Side-chain swaps in an antibody Fv modelled against a Nocardia ANTAR domain-containing protein

Target, the ANTAR domain-containing protein (possibly a single domain of it): MTIYANSRSMTSSVTVEWAWRAARSEPAWRLSWLPHHLTREQARAGMELAELLGRTDSVADNQEQARADALAGALGLTVQAALSVLHQRMYDRHPRD

Starting Fv, with heavy (HC) and light (LC) chains each numbered sequentially: VH: QVQLQESGPGLVKPSETLSLTCSVSGGSVSGHDLTWIRQPPGKGLEWVGYILIDGDIYYNPSLKSRITISVAPSKNHFSLELTSMTAADTAVYYCARITDEDDELYEYWGQGTLVTVSS VL: DIVMTQSPVSLPVTPGEPASISCNSSQSLQKDRRIALLDWYLQKPGQSPKLMIYLFSDRVFGVPDRFSGSGSGTDFTLKISRVEAEDVGVYYCMQMLHGLATFGPGTRVDIK

Computed backbone of the complex, before any changes:
């Protein structure tokens, strides 16, 4: 188990990306790597996708590719678009003052 | 109105197993975070464990080998079992449910039940 | 393991005056500039605890706006702008990073 979720937030042991409940009305959730409010289910999908795509490797088999496609689709994204956003965030990640 | 109530024995002998049940009325156990917290007399709060909205279960590492937390959706209950009880386990035990209802974040707690471990 | 500390241990207050409670964590709870994974609970005498503030600064519905949370990194503060008699009790901070919940030791707020 790598995603730790509750009614207020989602965190991960393998990615720095996270989600939180930001609004009182649905869609109420935010995800650290996307700019708009999401449903809880979409936020979970975004967390799972960030874990899956956090590697620099391509998706290794048909089952992983199908899962990536489903997760990205739940967010209204292609896998390639999600990968581009996540890789840029990994490249830019540095301690800040 | 959502209400939670703990039930179970108030007295447990050393080395025996504590079994507590949290009954939920006015709402459901399904689709919510469900938690157990305890408070030794005169001391602070200690997390015991919880079942998250997605079904995952987490236990306090200091208690992990002795805890089982479960949910019975058909009875609208969730439960705690804590094995090998000692005097250090004497505490008030609370159950709680955290939910998003009507676009608001709510946390509902039981009244707590005192469990005393003595011979 | 994340260690939580609070100060003061006991805080006698005069009604109508402000009060401030500090919480410190052994690791950063900060996820970004405006969000940290820290909650505040109040346990009034003879009652079960209740959540007051989550994500360090967000008030739970029904919590009066005289309560505010602030802080960053490892240092967090709960403030009561004008203490009322109903605010007495023990205040706990709590972290839930990676699902591992830890409460602070508590700060007792009493009327002088």
């Amino acid at each position: 188990m790598t995603i730790y979720a509750n009614s207020r937030s989602m965190t991960s042991s393998v990615t720095v990306e996270w989600a939180w409940r930001a609004a009182r009305s649905e869609p109420a959730w935010r995800l650290s790597w996307l700019p708009h409010h999401l449903t809880r289910e979409q936020a979970r999908a975004g967390m799972e996708l960030a874990e899956l795509l956090g590697r620099t490797d391509s998706v290794a088999d048909n089952q992983e590719q199908a899962r990536a496609d489903a997760l990205a689709g739940a967010l209204g994204l292609t896998v390639q678009a999600a990968l581009s956003v996540l890789h840029q965030r990994m490249y830019d990640r540095h301690p800040r003052d | 109105q959502v209400q939670l109530q703990e039930s179970g024995p108030g007295l447990v002998k050393p080395s025996e197993t504590l079994s507590l049940t949290c009954s939920v009325s006015g709402g459901s156990v399904s689709g919510h975070d469900l938690t157990w917290i305890r408070q030794p007399p005169g001391k602070g709060l200690e997390w015991v464990g919880y079942i998250l909205i997605d079904g995952d279960i987490y236990y306090n590492p200091s208690l992990k080998s002795r805890i089982t937390i479960s949910v019975a959706p058909s009875k609208n209950h969730f439960s705690l079992e804590l094995t090998s009880m000692t005097a250090a386990d004497t505490a008030v035990y609370y159950c709680a449910r955290i939910t998003d209802e009507d676009d608001e974040l709510y946390e509902y707690w039981g009244q707590g039940t005192l469990v005393t471990v003595s011979s | 393991d994340i260690v939580m500390t609070q100060s003061p241990v006991s805080l006698p207050v005069t009604p109508g005056e402000p009060a401030s409670i500090s919480c410190n964590s052994s690791q950063s709870l900060q996820k970004d500039r405006r969000i940290a994974l820290l909650d505040w609970y109040l346990q009034k005498p003879g009652q079960s605890p209740k959540l007051m503030i989550y994500l360090f600064s967000d008030r739970v519905f029904g919590v009066p706006d005289r309560f505010s949370g602030s802080g960053s990194g490892t240092d967090f503060t709960l403030k009561i702008s004008r203490v009322e008699a109903e605010d007495v009790g023990v205040y706990y901070c709590m972290q839930m990073l990676h699902g591992l919940a830890t409460f602070g030791p508590g700060t007792r707020v009493d009327i002088k």

All structures and effects described here were computed by comparing predicted complexes, and none was measured.

Design 1. HC Y106K (CDR-H3) was paired with LC H98N (CDR-L3). HC Tyr106 had no consistent target contact, while LC His98 rested against target Tyr4. Once both swaps were introduced, the predicted interaction persisted roughly unaltered, and the starting Fv remained the parent. The variant could not be placed reliably on the target, so the result said little about either position.

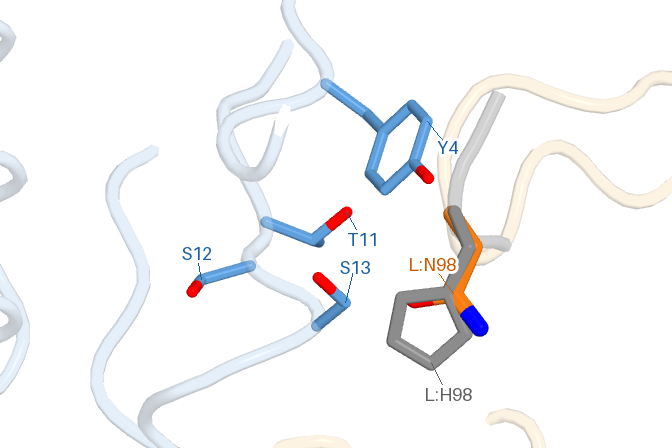
LC H98N near target Tyr4, Thr11, Ser12 and Ser13, with the old side chain in gray, the new one in orange and target residues in blue. The close-ups each come from a single predicted structure, whose polar contacts are dashed; the text follows the consensus of the predictions, so the two can differ.

Design 2. HC D103G removed a CDR-H3 aspartate that only grazed target Arg21, Arg24 and Glu26. The prediction was that this swap greatly strengthened binding, and the design became the parent. The Gly103 backbone hydrogen-bonded to Arg21, Glu26 and the backbone of Arg24. HC Leu105 also settled against target Arg21, and HC Asp33 formed a salt bridge with target Arg40. Glycine probably let the loop approach closely enough to use its main chain, while removing a negative charge near Glu26.

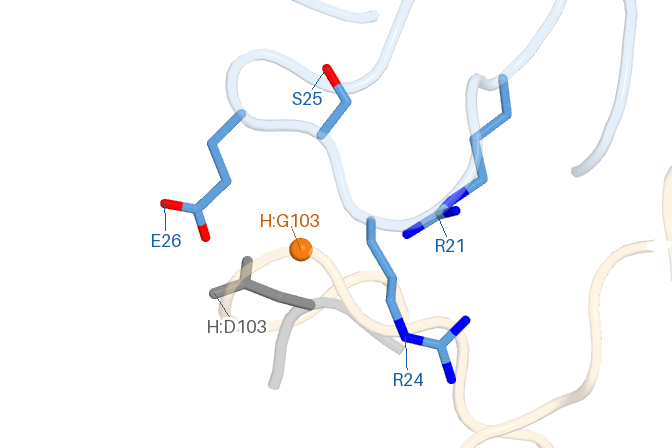
HC D103G with target Arg21, Arg24, Ser25 and Glu26.

Design 3. HC D100Y replaced the CDR-H3 aspartate that formed a salt bridge with target Arg21. In this variant, predicted recognition of the target was much poorer, and the parent was kept. Tyr100 lay against target Ser7, Arg8 and Arg21, but the pose shifted and HC Gly103 lost its hydrogen bond to Arg21. A bulky neutral ring was apparently a poor substitute for a carboxylate among these arginines.

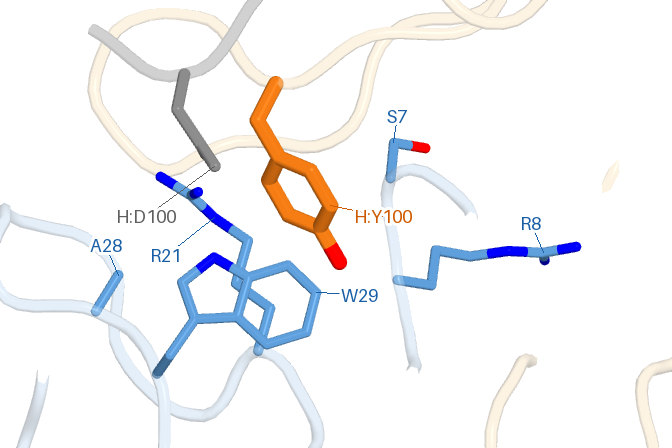
HC D100Y with target Ser7, Arg8, Arg21, Ala28 and Trp29.

Design 4. HC G103L and HC L105P both altered CDR-H3, where Gly103 made backbone hydrogen bonds to target Arg21, Arg24 and Glu26, and Leu105 leaned on Arg21. With the pair introduced, the modelled interaction weakened, and neither swap was kept. Neither new residue held a stable contact, and the salt bridge from HC Asp100 to target Arg21 disappeared. Added bulk at 103, a backbone-restricting proline at 105, or both could have disturbed the loop.

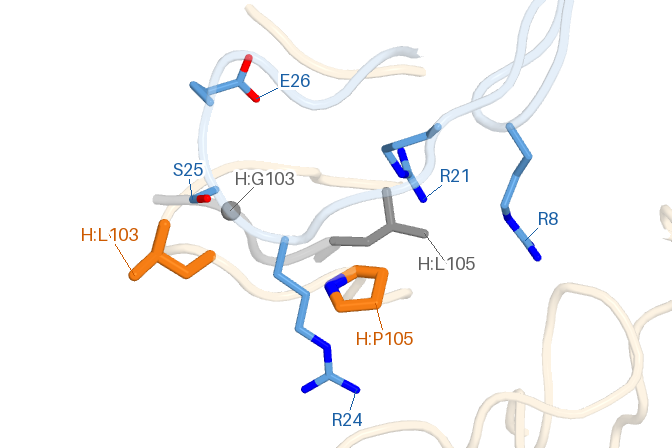
HC G103L and L105P with target Arg8, Arg21, Arg24 and Glu26.

Design 5. LC K31L exchanged a CDR-L1 lysine that lay against target Trp18. The swap was expected to weaken binding greatly and was discarded. No dependable pose emerged, so contacts could not explain the loss. Although leucine can pack well on tryptophan, this site may have needed a polar group.

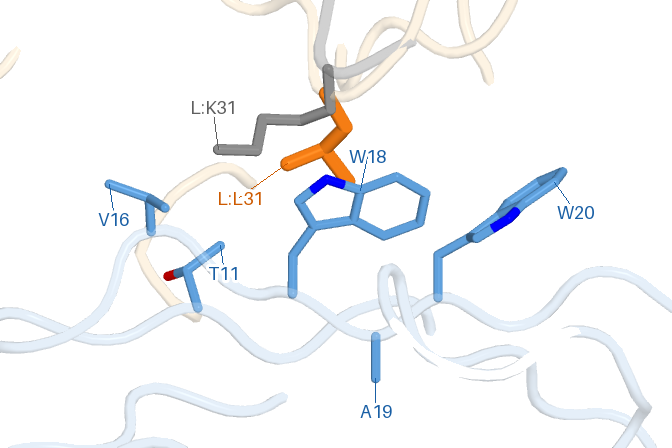
LC K31L with target Thr11, Val16, Trp18 and Trp20.

Design 6. LC R59Y (CDR-L2) was combined with LC M96Q (CDR-L3). The Arg59 backbone hydrogen-bonded to target Arg24, while Met96 packed against target Asn6 and Arg8 and bonded through its backbone to Asn6 and Ser9. In the double variant, computed recognition was poorer, and the parent stood. Tyr59 made no lasting contact, and Gln96 offered only hydrogen bonding to Asn6. The loss of methionine's flexible, nonpolar packing may have mattered, but the swaps were not separated.

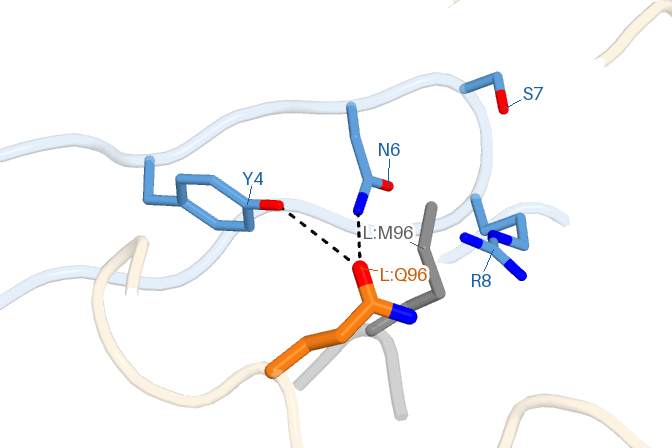
LC M96Q with target Tyr4, Asn6, Ser7 and Arg8.

Design 7. LC D32T changed a CDR-L1 aspartate that only brushed target Trp18. Once threonine was introduced, the predicted interaction weakened, and the swap was dropped. Thr32 was just as marginal a neighbour of Trp18, so local contacts did not account for the result. The effect may have been indirect, since hydrogen bonds from LC Met96 to target Asn6 and from LC His98 to target Thr11 were lost.

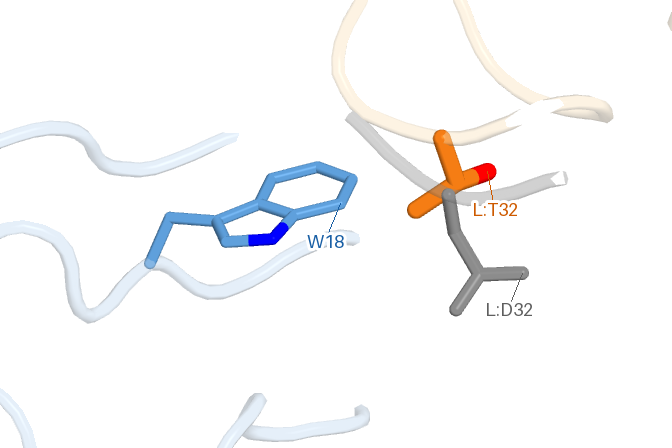
LC D32T beside target Trp18.

Design 8. HC D56Q (CDR-H2) accompanied LC D58Y (CDR-L2). HC Asp56 formed a salt bridge with target Arg44, and LC Asp58 touched target Ala23. The prediction was that the pair weakened binding, so the parent was retained. Gln56 hydrogen-bonded to the backbone of target Ile3, while Tyr58 bonded to target Trp20 and packed against Trp20 and Ala22. These gains apparently did not offset the loss of the salt bridge and of hydrogen bonds elsewhere, including that between HC Gly103 and target Arg24.

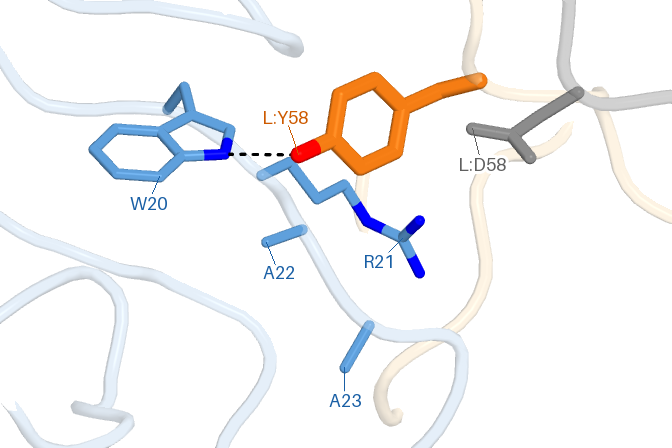
LC D58Y with target Trp20, Arg21, Ala22 and Ala23.

Design 9. HC D100F and HC L105S replaced two CDR-H3 partners of target Arg21, the salt-bridging Asp100 and the packing Leu105. In this variant, modelled recognition was far poorer, and both swaps were set aside. The complex could not be modelled with confidence. As in design 3, an aromatic ring had displaced the acid at 100, although Ser105 may have shared responsibility.

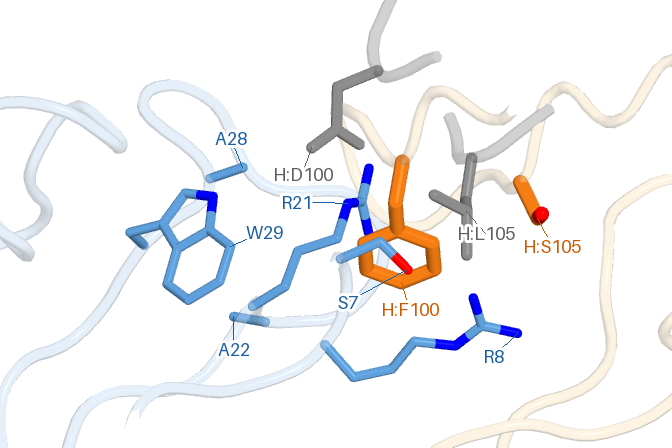
HC D100F and L105S, laid onto the parent's pose, with target Ser7, Arg8, Arg21 and Trp29.

Design 10. HC D33L altered the CDR-H1 aspartate paired with target Arg40, which in the starting Fv had bonded to the backbone of target Ser7. Once leucine was introduced, the computed interaction weakened sharply, and the parent was kept. No reliable pose was obtained. Leucine resembles aspartate in shape but its side chain can form neither interaction, which suggested that polar chemistry mattered here.

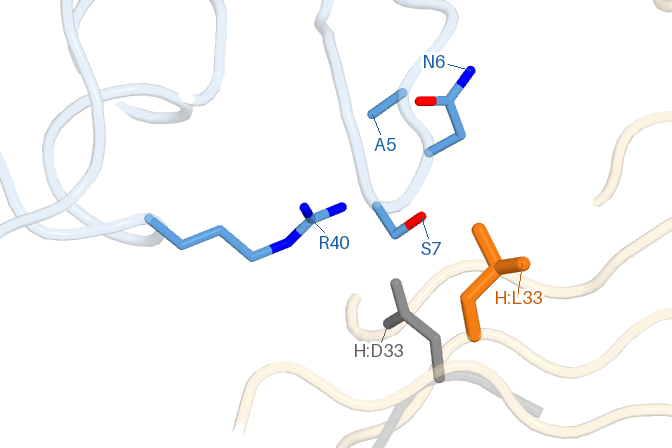
HC D33L with target Ala5, Asn6, Ser7 and Arg40.

Design 11. HC I98D (CDR-H3) was made together with LC G99N (CDR-L3). HC Ile98 packed against target Ser7, and the LC Gly99 backbone hydrogen-bonded to target Asn6. The pair was expected to strengthen binding, and this design became the parent. Asp98 stayed against Ser7, while Asn99 packed on target Tyr4 and hydrogen-bonded to Asn6 and the Ala5 backbone. The pose shifted, with HC Asp54 replacing HC Asp33 as the partner of target Arg40. Polar side chains plausibly suited the target's N-terminal segment, though neither swap could be credited alone.

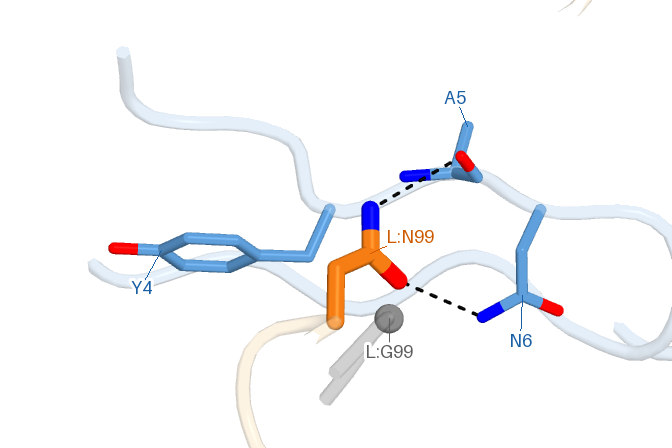
LC G99N with target Tyr4, Ala5 and Asn6.

Design 12. HC I53Q (CDR-H2) was combined with LC K31N (CDR-L1). HC Ile53 scarcely reached target Arg40, whereas LC Lys31 packed against target Thr11 and Trp18. In the double variant, predicted recognition was better, and both swaps passed into the new parent. Gln53 remained peripheral, near target Ser7 and Arg40. Asn31 kept the Trp18 contact and hydrogen-bonded to the backbone of target Val16, and LC Leu37 also came to rest on Trp18. The short amide offered a likely explanation, but a contribution from Gln53 was not excluded.

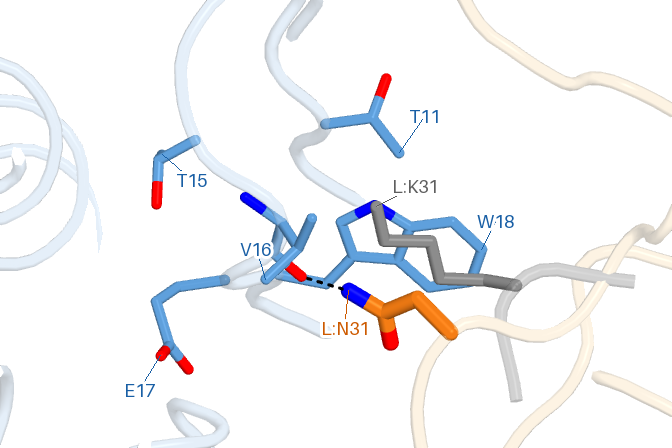
LC K31N with target Thr11, Val16, Glu17 and Trp18.

Design 13. LC N31L (CDR-L1) was paired with LC V60L (CDR-L2). Asn31 engaged the target Val16 backbone and Trp18, while Val60 had no regular contact. With both leucines introduced, the modelled interaction weakened, and the parent was unchanged. Leu31 packed against target Thr11 and Trp18 without bonding to Val16, and Leu60 only skimmed target Arg24. The missing hydrogen bond was a plausible cause, as was the loss of LC Leu37 packing on Trp18.

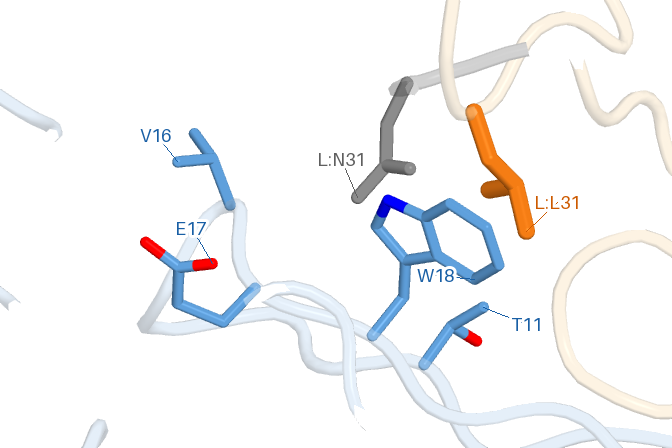
LC N31L with target Thr11, Val16, Glu17 and Trp18.

Design 14. LC L37A (CDR-L1) and LC N99G (CDR-L3) shortened two side chains. Leu37 lay on target Trp18, and Asn99 engaged target Tyr4, Ala5 and Asn6. The prediction was that these swaps weakened binding, and neither was adopted. Ala37 still reached Trp18, but Gly99 lost the hydrogen bonds and hardly met Tyr4. This was consistent with a useful role for Asn99, although reduced packing at 37 might also have contributed.

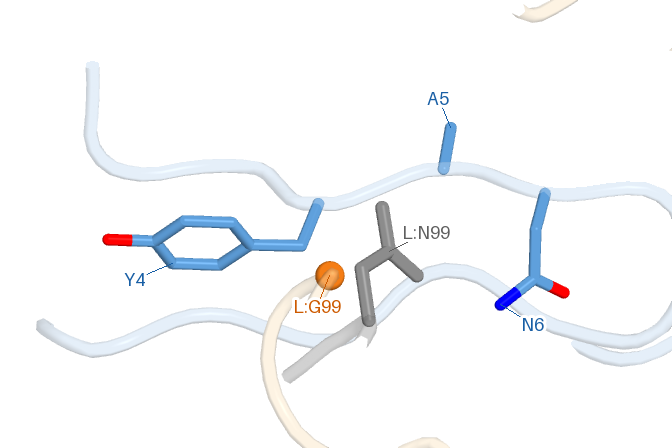
LC N99G with target Tyr4, Ala5 and Asn6.

Design 15. LC N31L was made alone, replacing the asparagine that bonded to the target Val16 backbone and touched Trp18. In this variant, computed recognition was poorer, and Asn31 was retained. Leu31 again packed against target Thr11 and Trp18, while the Val16 bond and the contact between LC Leu37 and Trp18 were lost. Leucine had now fared worse than both lysine and asparagine, implying that nonpolar packing alone was insufficient here.

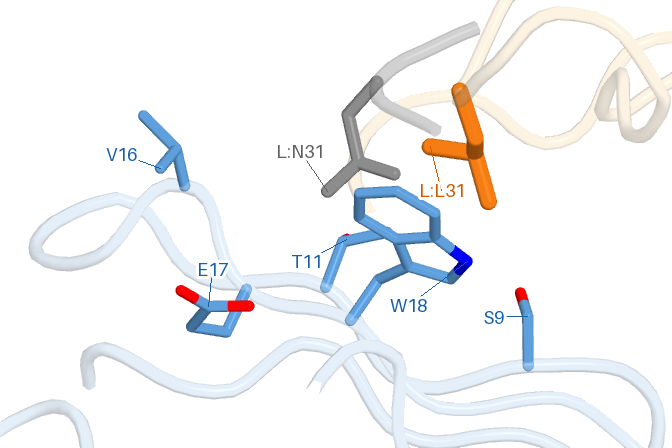
LC N31L with target Ser9, Thr11, Val16 and Trp18.

Design 16. HC E104S (CDR-H3) and LC D39G (CDR-L1) each removed an acid. HC Glu104 packed against target Arg24 and formed a salt bridge with it, and LC Asp39 paired with target Arg8. Once both swaps were introduced, the predicted interaction weakened, and the parent stood. Neither replacement kept a steady contact, although LC Phe61 now met Arg24. Lost charge pairing was the probable cause, with the share of each site unresolved.

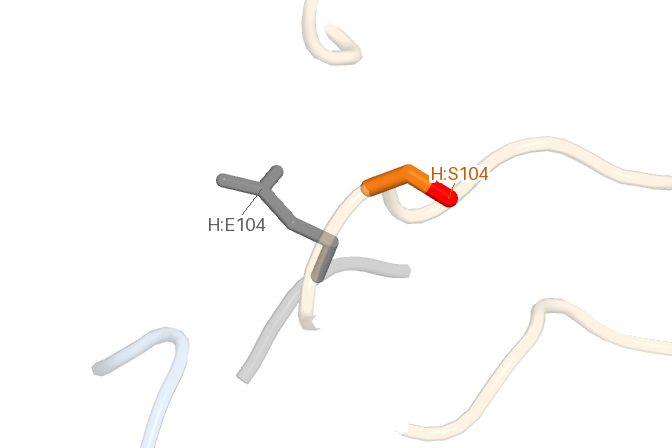
HC E104S, with the parent laid onto the variant's pose and no target residue close enough to be drawn.

Design 17. LC D32S replaced the CDR-L1 aspartate, which in this parent formed a salt bridge with target Arg89. The swap was expected to leave binding about the same and was not carried forward. Ser32 hydrogen-bonded to Arg89, so a small neutral partner apparently sufficed. The threonine of design 7 had been tested in a different parent and was not directly comparable.

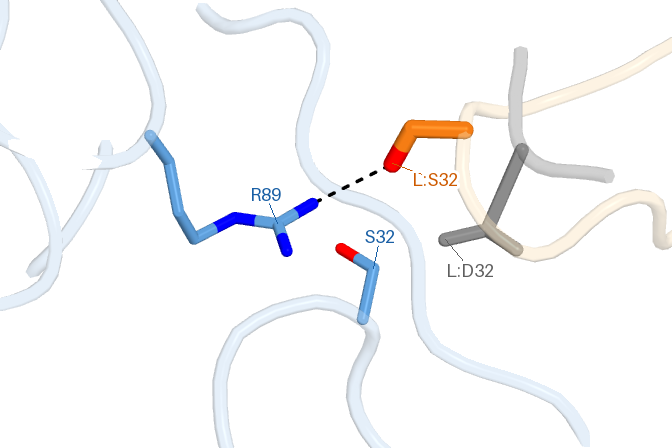
LC D32S with target Ser32 and Arg89.

The best design overall was design 12, which carried HC I53Q, I98D and D103G together with LC K31N and G99N. Its interface was modelled with confidence, and it was predicted to bind far better than the starting Fv.

Final sequence: VH: QVQLQESGPGLVKPSETLSLTCSVSGGSVSGHDLTWIRQPPGKGLEWVGYILQDGDIYYNPSLKSRITISVAPSKNHFSLELTSMTAADTAVYYCARDTDEDGELYEYWGQGTLVTVSS VL: DIVMTQSPVSLPVTPGEPASISCNSSQSLQNDRRIALLDWYLQKPGQSPKLMIYLFSDRVFGVPDRFSGSGSGTDFTLKISRVEAEDVGVYYCMQMLHNLATFGPGTRVDIK

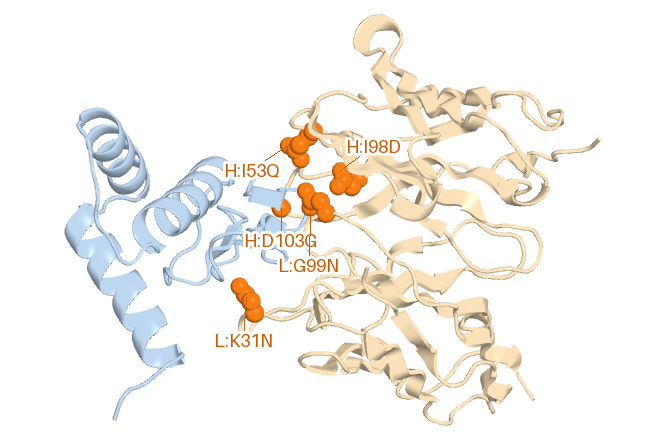
The final complex, with the target in pale blue, the Fv in pale orange and side chains that differ from the start as orange spheres.

Overall, the predictions favored acids facing the target's arginines: HC Asp100 at Arg21 and, on less direct evidence, HC Glu104 at Arg24 and LC Asp39 at Arg8. Glycine at HC 103 gave the clearest single gain, probably by bringing the CDR-H3 backbone close to the loop around target Arg24. Along the target's N-terminal segment, the favored design placed short polar side chains, with HC Asp33 and Asp98 at Ser7 and LC Asn99 at Ala5 and Asn6.

Packing came from HC Tyr58 and LC His98 on target Tyr4, HC Leu105 on target Arg8 and Arg21, and LC Ile35, Leu37 and Leu55 around target Trp18 and Trp20. Beside that aromatic patch, the predictions favored an amide at LC 31 able to reach the target Val16 backbone, while LC 32 tolerated serine. They argued against aromatic rings at HC 100, leucine at HC 33 or LC 31, and adding bulk and rigidity together at HC 103 and 105.